Fitting an antibody Fv to a loop of a DUF3253 protein

A leucine, set between a proline and a glutamate in a surface loop, lay at the heart of the site. The target was a DUF3253 domain-containing protein from Alphaproteobacteria, with the sequence: MRADAESTILSFVASRPDGTTCPSEVARSLANDHNAPLEWRDYMPAVHEAVDALTARREITLSWKSVVMGERAGPYRISARKQNL

The starting binder was an antibody Fv: VH: EVQLQESGPSLVKPSQTLSLTCSVTGDSVTNNEQSWIRKFPGNKLEYMGYISKSGRTIYHPSLKSRISITRDTSKNQHYLQLSSVTTEDTATYYCANGLFKYWGEGTLVTVSA VL: DIVLTQSPATLSVTPGDSVSLSCRASQSIDNYLHWYQQKSHESPRLLIKYASQSLSGIPSRFSGSGSGTDFTLSINSVETEDFGMYFCQQLHDKPLTFGGGTKLEIK

Predicted structure:
């Protein structure tokens, strides 16, 4: 589940090099892949865990209202890693 | 090939309970979310609710006091019960999977004294 | 509840015409919108998922566009089998809701 979530997150950010993705988009994609689109909220814990792992490895950037954050705390959006930031 | 088919009475008296069966072939009822939708006279569609892969149920708030969706995995069927019906419950009833790719043929239920 | 408003209510066309059907949401639903066709005496048929994603087995003349609150189903060169009802459905928030439909009929 986390490995699937990590690859899904990386796919979203790769497709949006200058944009952001919300965690609910990732959760909905995972839910679709598991034939449970109406239960997408059940996938949010796995997305959060994957986000934490990818952030710790500096593979993604987290932000909220355009303010970058170092660790996930509260609401967030996900973007591609920004070099030297 | 996945197929869904509704069955049950076509006429129900007011205050009674409407009971419908959805029979599923070509896939297991536990392999995705199983939904009930109805279409009123005048072409208005209403999403009634579903039973999840794990058996959890979610209902439209306006129906929550009267609706029950259940399943029998050994028969590969799921069921709709709607209690205390009125003439306003007259509609064509459909079952569908949670991916909305497969729908039953629909069954008209008339509520009349 | 999120209200979906479809317009026009009825659209009369000649086979070969190209048409656009509108669905507008009372609040943003991002791209979580499906389009369905329902012909007389048939069940609904999923045409477009998630605003613009095509499905296997659906003719390429059907396409969808839009995001947020304003969505369009386009039919390039309407064929005689295309006449019937068209519905949009939002899957952003529960309860899931449908639009009131557009009837596509022969002129």
């Amino acid at each position: 589940m986390r490995a699937d979530a990590e690859s899904t997150i990386l796919s979203f950010v790769a497709s949006r090099p200058d944009g952001t993705t919300c965690p609910s988009e990732v959760a909905r994609s995972l839910a679709n892949d598991h034939n449970a689109p109406l239960e997408w909220r059940d996938y949010m814990p796995a997305v959060h865990e994957a986000v934490d792992a990818l952030t710790a490895r500096r593979e993604i950037t987290l932000s909220w209202k355009s303010v970058v954050m170092g660790e996930r705390a509260g609401p967030y959006r996900i973007s591609a890693r920004k070099q030297n930031l | 090939e996945v197929q869904l088919q509704e069955s049950g009475p076509s006429l129900v008296k007011p205050s009674q309970t409407l009971s419908l069966t959805c029979s599923v072939t070509g896939d297991s009822v536990t392999n995705n979310e199983q939904s009930w939708i109805r279409k009123f006279p005048g072409n208005k569609l209403e999403y009634m609710g579903y039973i999840s892969k794990s058996g959890r149920t979610i209902y439209h708030p306006s129906l929550k006091s009267r609706i029950s969706i259940t399943r029998d995995t050994s028969k590969n069927q799921h069921y709709l019960q709607l209690s205390s019906v009125t003439t306003e419950d007259t509609a064509t009833y459909y079952c569908a999977n949670g991916l909305f790719k497969y729908w039953g043929e629909g069954t008209l239920v008339t509520v009349s004294a | 509840d999120i209200v979906l408003t479809q317009s026009p209510a009825t659209l009369s066309v000649t086979p070969g015409d190209s048409v656009s059907l509108s669905c507008r949401a009372s609040q943003s639903i991002d791209n979580y919108l499906h389009w369905y066709q329902q012909k007389s005496h048939e069940s609904p048929r999923l045409l477009i998922k998630y605003a613009s994603q095509s499905l296997s087995g659906i003719p390429s003349r059907f396409s969808g566009s839009g995001s947020g609150t304003d969505f369009t189903l386009s039919i390039n060169s309407v064929e005689t089998e295309d006449f019937g009802m068209y519905f949009c459905q939002q899957l952003h928030d529960k309860p899931l809701t449908f639009g009131g439909g557009t009837k596509l009929e022969i002129k």

Every structure and every effect on binding came from a computational model's assessment of the interface, and none was measured. Binder residues are marked HC (heavy chain) or LC (light chain) and numbered sequentially along each chain.

In the starting model, HC Glu33 lay along target residues Ala36 to Glu39, HC Tyr50 and HC Phe100 rested against target Leu38, and HC Arg56 formed salt bridges with target Glu39 and Asp42. The light chain met target Arg28 and Asn32, both in helical structure.

The first round put tyrosine in place of HC Ser52. In brief, the prediction was far worse. The serine had sat against target Glu39, and the variant could not be placed reliably on the target, perhaps because an aromatic ring needed more room than this spot offered.

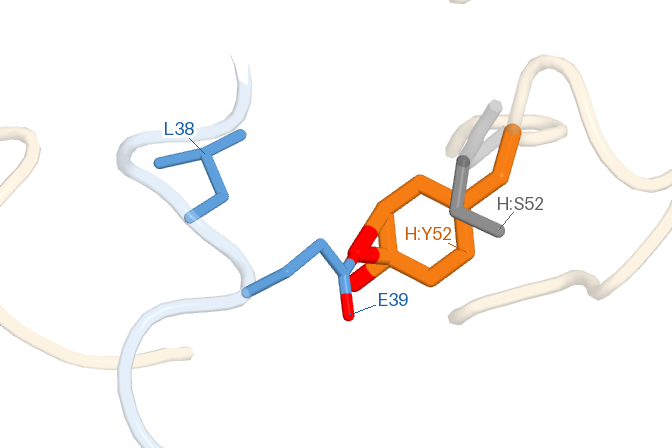
Tyrosine in place of HC Ser52 beside target Leu38 and Glu39, with the old side chain gray, the new one orange and target residues blue. Only one of the repeated predictions is pictured each time, with dashes for its possible hydrogen bonds; the discussion ignores those that don't recur across predictions.

With threonine in place of HC Asn31, predicted binding strength was lower than for the parent sequence. The asparagine had only grazed target Asn35, yet the variant had no dependable binding mode. So faint a contact did not explain the loss.

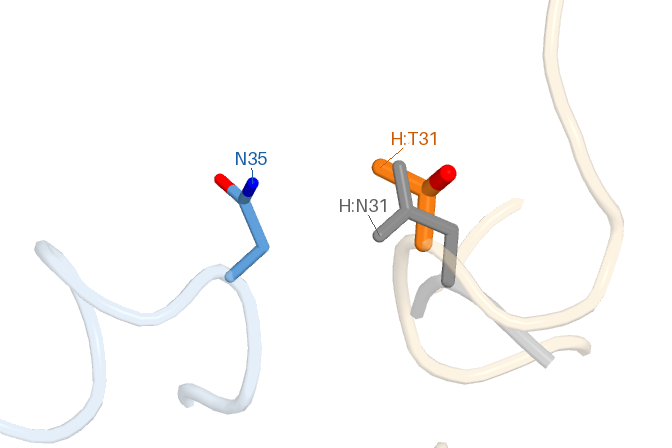
Threonine in place of HC Asn31, with target Asn35.

The third round combined leucine in place of HC Asn31, aspartate in place of HC Glu33 and methionine in place of LC Leu96. Modelled binding was far worse than that of the parent sequence, and the docking became uncertain. HC Glu33 had hydrogen-bonded to the backbone of target Leu38 and Glu39, whereas the other two residues scarcely met the target. The shorter aspartate may have failed to reach that backbone, although its effect was not isolated.

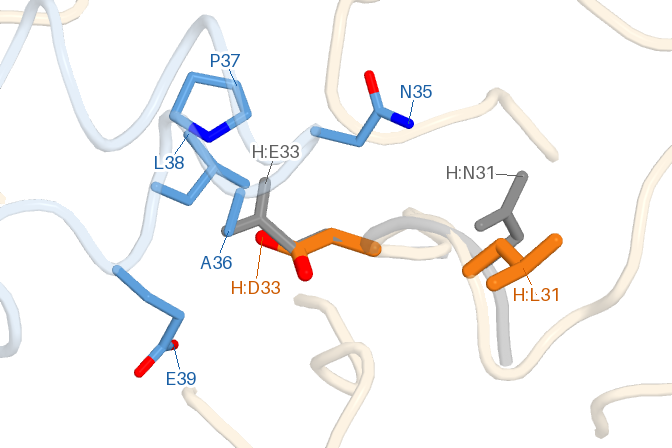
Aspartate in place of HC Glu33 and leucine in place of HC Asn31, overlaid on the parent pose with target Asn35 to Glu39.

Introducing glycine in place of HC Ser52, tyrosine in place of HC Gly98 and leucine in place of LC Tyr50 sharply lowered predicted binding. No trustworthy complex emerged. Leucine could not supply the hydrogen bond from LC Tyr50 to target Asn32, glycine removed the side chain beside target Glu39, and the new tyrosine may have crowded target Pro37 and Leu38. Any of these could have contributed.

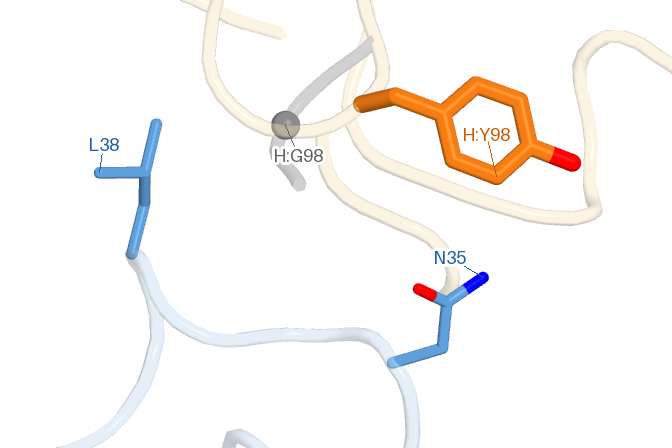
Tyrosine in place of HC Gly98, with target Asn35 and Leu38.

For methionine in place of LC Tyr32, the prediction was, in a word, neutral. Methionine lay against target Arg28 as the ring had, suggesting that either could cover the arginine. The backbones of LC Leu91 and LC His92 lost their hydrogen bonds to that residue, while LC His92 found target Arg41 instead. The parent sequence was retained.

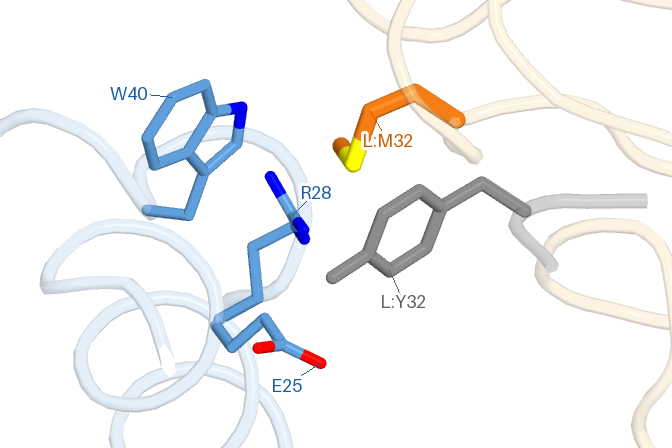
Methionine in place of LC Tyr32, with target Glu25, Arg28 and Trp40.

With arginine in place of LC Leu91, computed binding strength fell far below that of the parent sequence. The leucine had bonded to target Arg28 through its backbone, which arginine could in principle also do, but the variant found no settled orientation. A long, positive side chain may have been hard to accommodate near a target arginine.

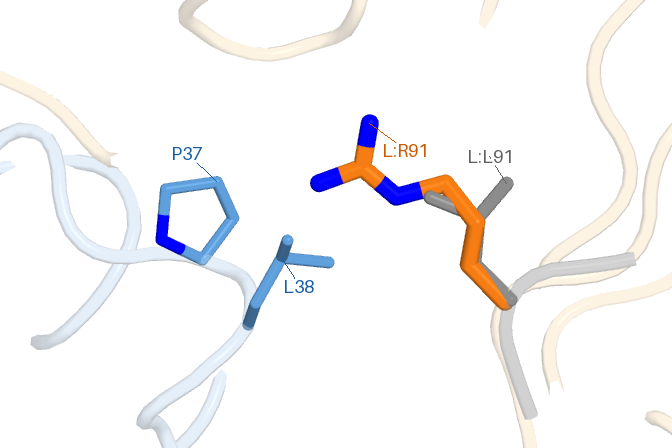
Arginine in place of LC Leu91, overlaid on the parent pose with target Pro37 and Leu38.

The seventh round put glutamine in place of HC Leu99, and predicted binding was better than that of the parent sequence. Leucine had simply rested on target Pro37. Glutamine kept that contact and added hydrogen bonds to target Asn35 and the backbone of target Asn32. Its methylene groups apparently served the proline while its amide satisfied polar neighbours. This variant became the parent sequence.

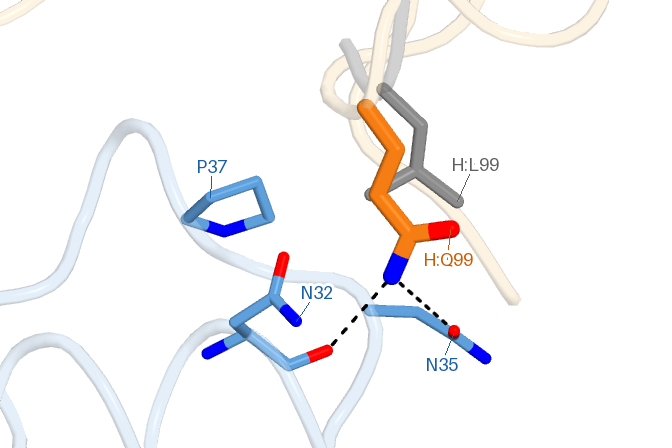
Glutamine in place of HC Leu99, with target Asn32, Asn35 and Pro37.

Introducing arginine in place of HC Asn32, proline in place of HC Lys53 and serine in place of HC Ile58 lowered modelled binding. Proline lost the lysine's hydrogen bond to the backbone of target His34, arginine only brushed target Asn35, and serine gave up a faint contact with target Glu39. HC Gln99 rearranged its hydrogen bonds, and HC Phe100 left target Leu38. New contacts, including a salt bridge from LC Asp93 to target Arg41, apparently did not compensate.

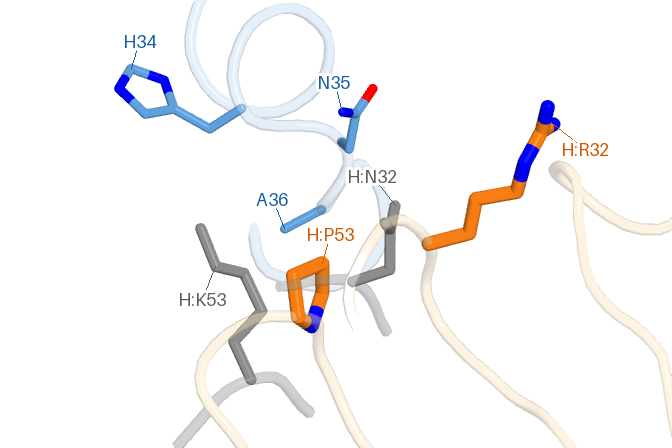
Proline in place of HC Lys53 and arginine in place of HC Asn32, with target His34, Asn35 and Ala36.

For isoleucine in place of HC Glu33, the computed verdict was much worse. The model no longer placed the binder with confidence. A hydrocarbon side chain cannot accept hydrogen bonds from the backbone of target Leu38 and Glu39. Together with the earlier aspartate variant, this suggested a need for the carboxylate, and possibly for its full reach.

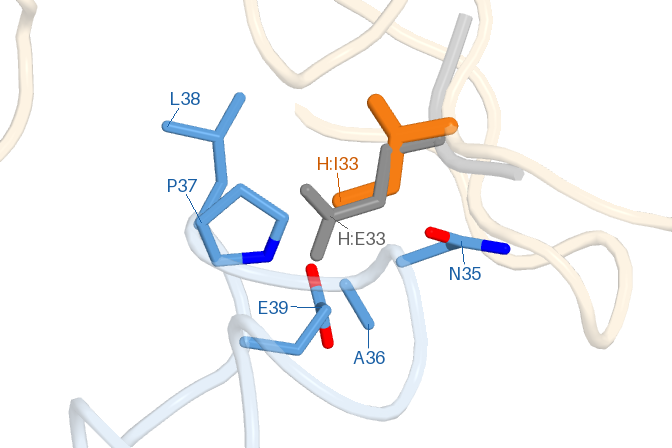
Isoleucine in place of HC Glu33, with target Asn35 to Glu39.

With tyrosine in place of LC Asn31, predicted binding strength was higher than for the parent sequence. Asparagine had made no lasting contact, whereas tyrosine lay against target Glu25 and hydrogen-bonded to it. The longer side chain seemed to extend the interface without disturbing the rest, and it was carried forward.

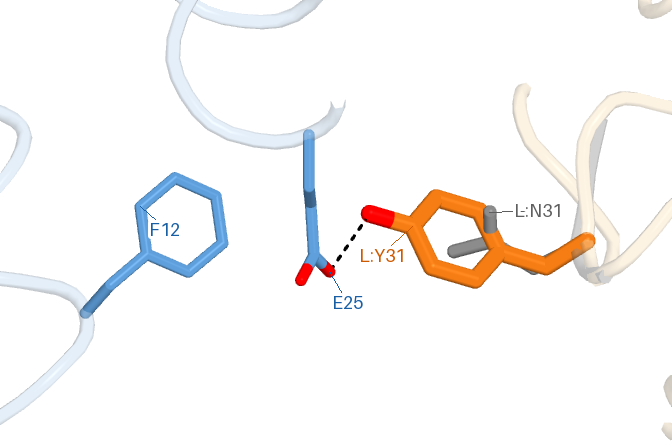
Tyrosine in place of LC Asn31, with target Phe12 and Glu25.

The next round put phenylalanine in place of the new LC Tyr31. Modelled binding was far worse than that of the parent sequence. Without the hydroxyl, the ring lost its hold on target Glu25, and LC Tyr50 no longer nestled against target Asn32. The hydrogen bond therefore appeared to be what anchored the ring.

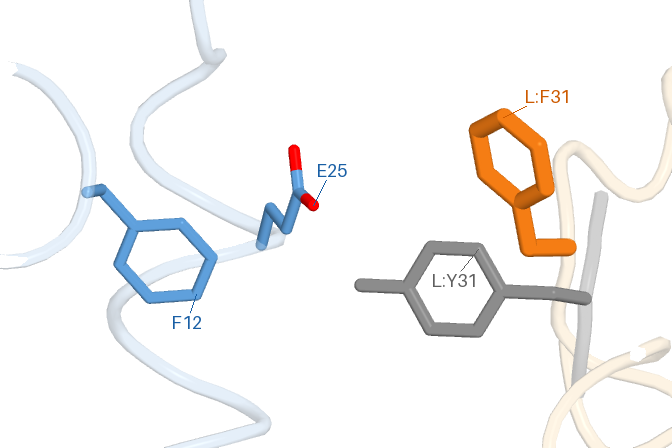
Phenylalanine in place of LC Tyr31, with target Phe12 and Glu25.

Introducing isoleucine in place of HC Asn31, tyrosine in place of HC Gly98 and isoleucine in place of LC Leu91 greatly reduced expected binding. No reliable arrangement was found. In the parent sequence, the backbones of HC Asn31 and LC Leu91 had bonded to target Asn35 and Arg28, respectively. Both variants bearing HC Tyr98 had now fared badly, consistent with crowding at the target loop, but neither tested it alone.

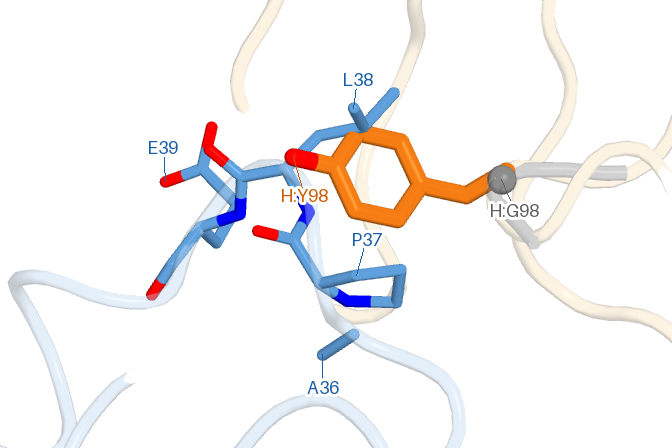
Tyrosine in place of HC Gly98, overlaid on the parent pose with target Ala36 to Glu39.

The thirteenth round combined isoleucine in place of HC Val29, arginine in place of HC Asn32 and tryptophan in place of HC Gln34. In a word, the prediction was better. Arginine lay against target Asn35 as asparagine had, the other two made no steady contact, and HC Asn31 lost its backbone hydrogen bond. The contacts thus did not explain the gain, though better internal support for the binder loop was one possibility. All three substitutions entered the parent sequence.

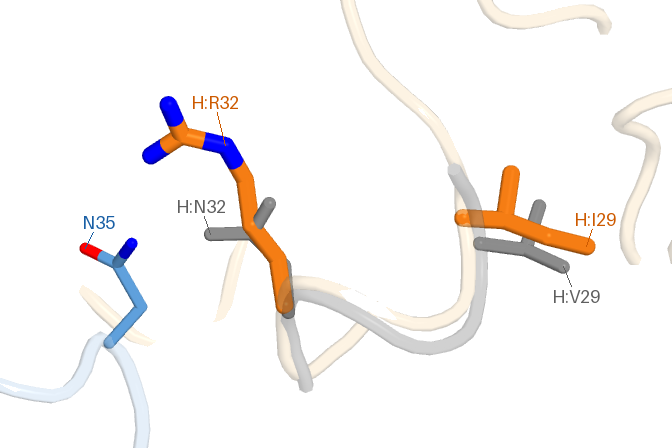
Arginine in place of HC Asn32 and isoleucine in place of HC Val29, with target Asn35.

With serine in place of LC Asp93, computed binding strength was about level with the parent sequence. Neither residue engaged the target consistently, so the charge seemed dispensable. The substitution was not kept.

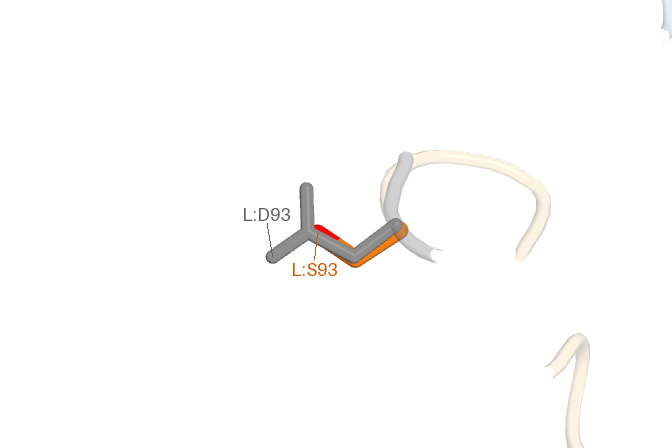
Serine in place of LC Asp93, with no target residue near enough to draw.

With valine in place of LC Leu55, predicted binding was on par with that of the parent sequence. Neither side chain had a stable target contact, so shortening it presumably cost little. The leucine stayed.

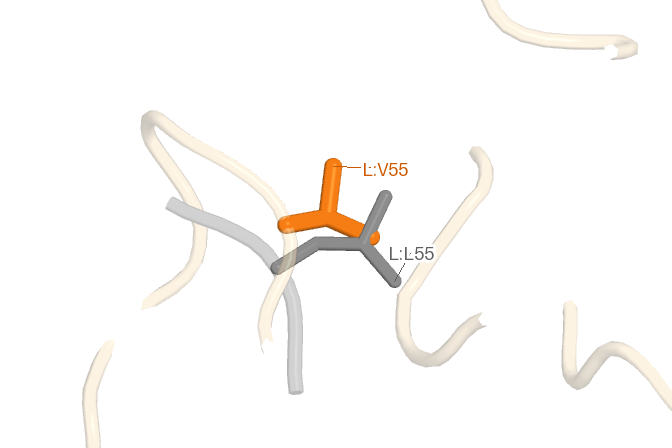
Valine in place of LC Leu55, with no target residue near enough to draw.

Introducing arginine in place of HC Tyr50 steeply lowered modelled binding. Tyrosine had lain against target Leu38 and Glu39, hydrogen-bonding to the backbone of the first and the side chain of the second. Arginine kept the leucine contacts and formed a salt bridge with the glutamate, but no longer packed against it. HC Glu33 also lost target Pro37, and LC Lys94 lost its bond to the backbone of target Leu38. Charge pairing apparently could not replace the fit of the ring.

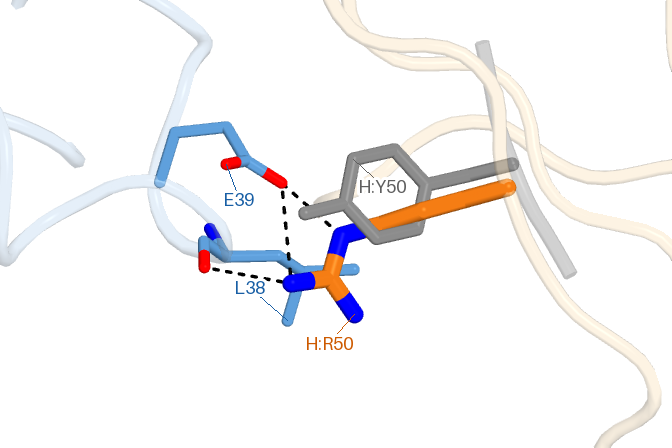
Arginine in place of HC Tyr50, with target Leu38 and Glu39.

Another round combined arginine in place of LC Tyr31, glutamate in place of LC Tyr32 and lysine in place of LC His92. In short, the prediction was far worse. The glutamate gained a salt bridge with target Arg28, but the lysine brought positive charge near that same residue. The new arginine only skimmed target Glu25, and LC Tyr50 let go of target Asn32. These losses echoed the phenylalanine variant, although no single substitution could be blamed.

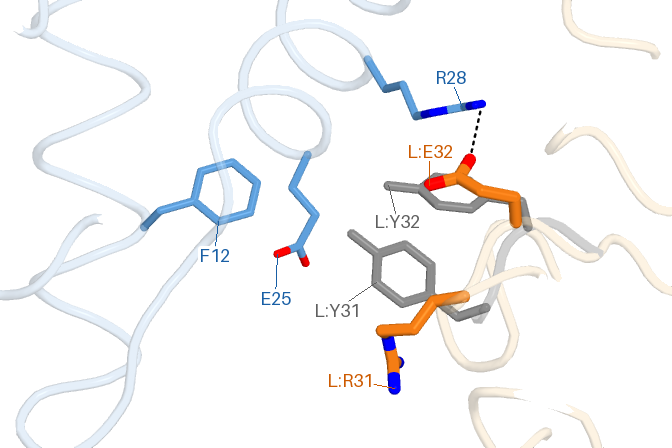
Glutamate in place of LC Tyr32 and arginine in place of LC Tyr31, with target Phe12, Glu25 and Arg28.

With glutamate in place of HC Tyr50, expected binding strength was far lower than for the parent sequence. The complex could not be modelled with confidence. As with arginine, the ring against target Leu38 and Glu39 was gone, and the new carboxylate may also have repelled the target's glutamate.

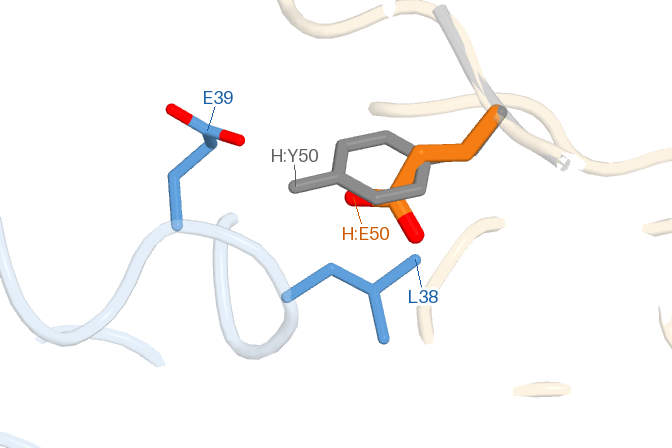
Glutamate in place of HC Tyr50, overlaid on the parent pose with target Leu38 and Glu39.

The best design was therefore that of the thirteenth round, carrying HC Ile29, HC Arg32, HC Trp34, HC Gln99 and LC Tyr31. It had a confidently modelled interface and was predicted to bind far better than the starting Fv. Its sequence was: VH: EVQLQESGPSLVKPSQTLSLTCSVTGDSITNREWSWIRKFPGNKLEYMGYISKSGRTIYHPSLKSRISITRDTSKNQHYLQLSSVTTEDTATYYCANGQFKYWGEGTLVTVSA VL: DIVLTQSPATLSVTPGDSVSLSCRASQSIDYYLHWYQQKSHESPRLLIKYASQSLSGIPSRFSGSGSGTDFTLSINSVETEDFGMYFCQQLHDKPLTFGGGTKLEIK

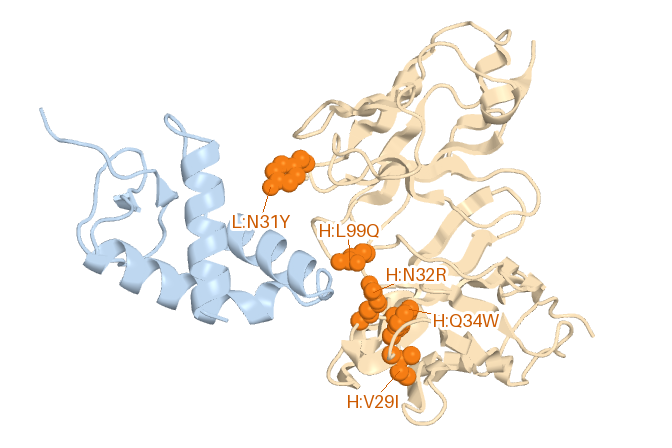
The whole final complex, with the target pale blue, the binder pale orange and side chains that differ from the start as orange spheres.

The predictions favored a binder that gripped the target loop around Leu38, with glutamate at HC position 33 to bond to its backbone and tyrosine at HC position 50 to cover target Leu38 and Glu39. They also favored side chains that both packed and hydrogen-bonded: glutamine at HC position 99 for target Asn32, Asn35 and Pro37, and tyrosine at LC position 31 for target Glu25. HC Ile29, Arg32 and Trp34 were favored as a group. HC Arg56, HC Phe100 and LC Tyr50 supplied further contacts but were never varied alone, while LC positions 32, 55 and 93 each tolerated a substitution.

The predictions argued against bulk at HC Ser52 and possibly HC Gly98, threonine at HC Asn31, arginine at LC Leu91, and removal of the LC Tyr31 hydroxyl. They also disfavored trading the HC Tyr50 ring for a charge of either sign, even one that formed a salt bridge.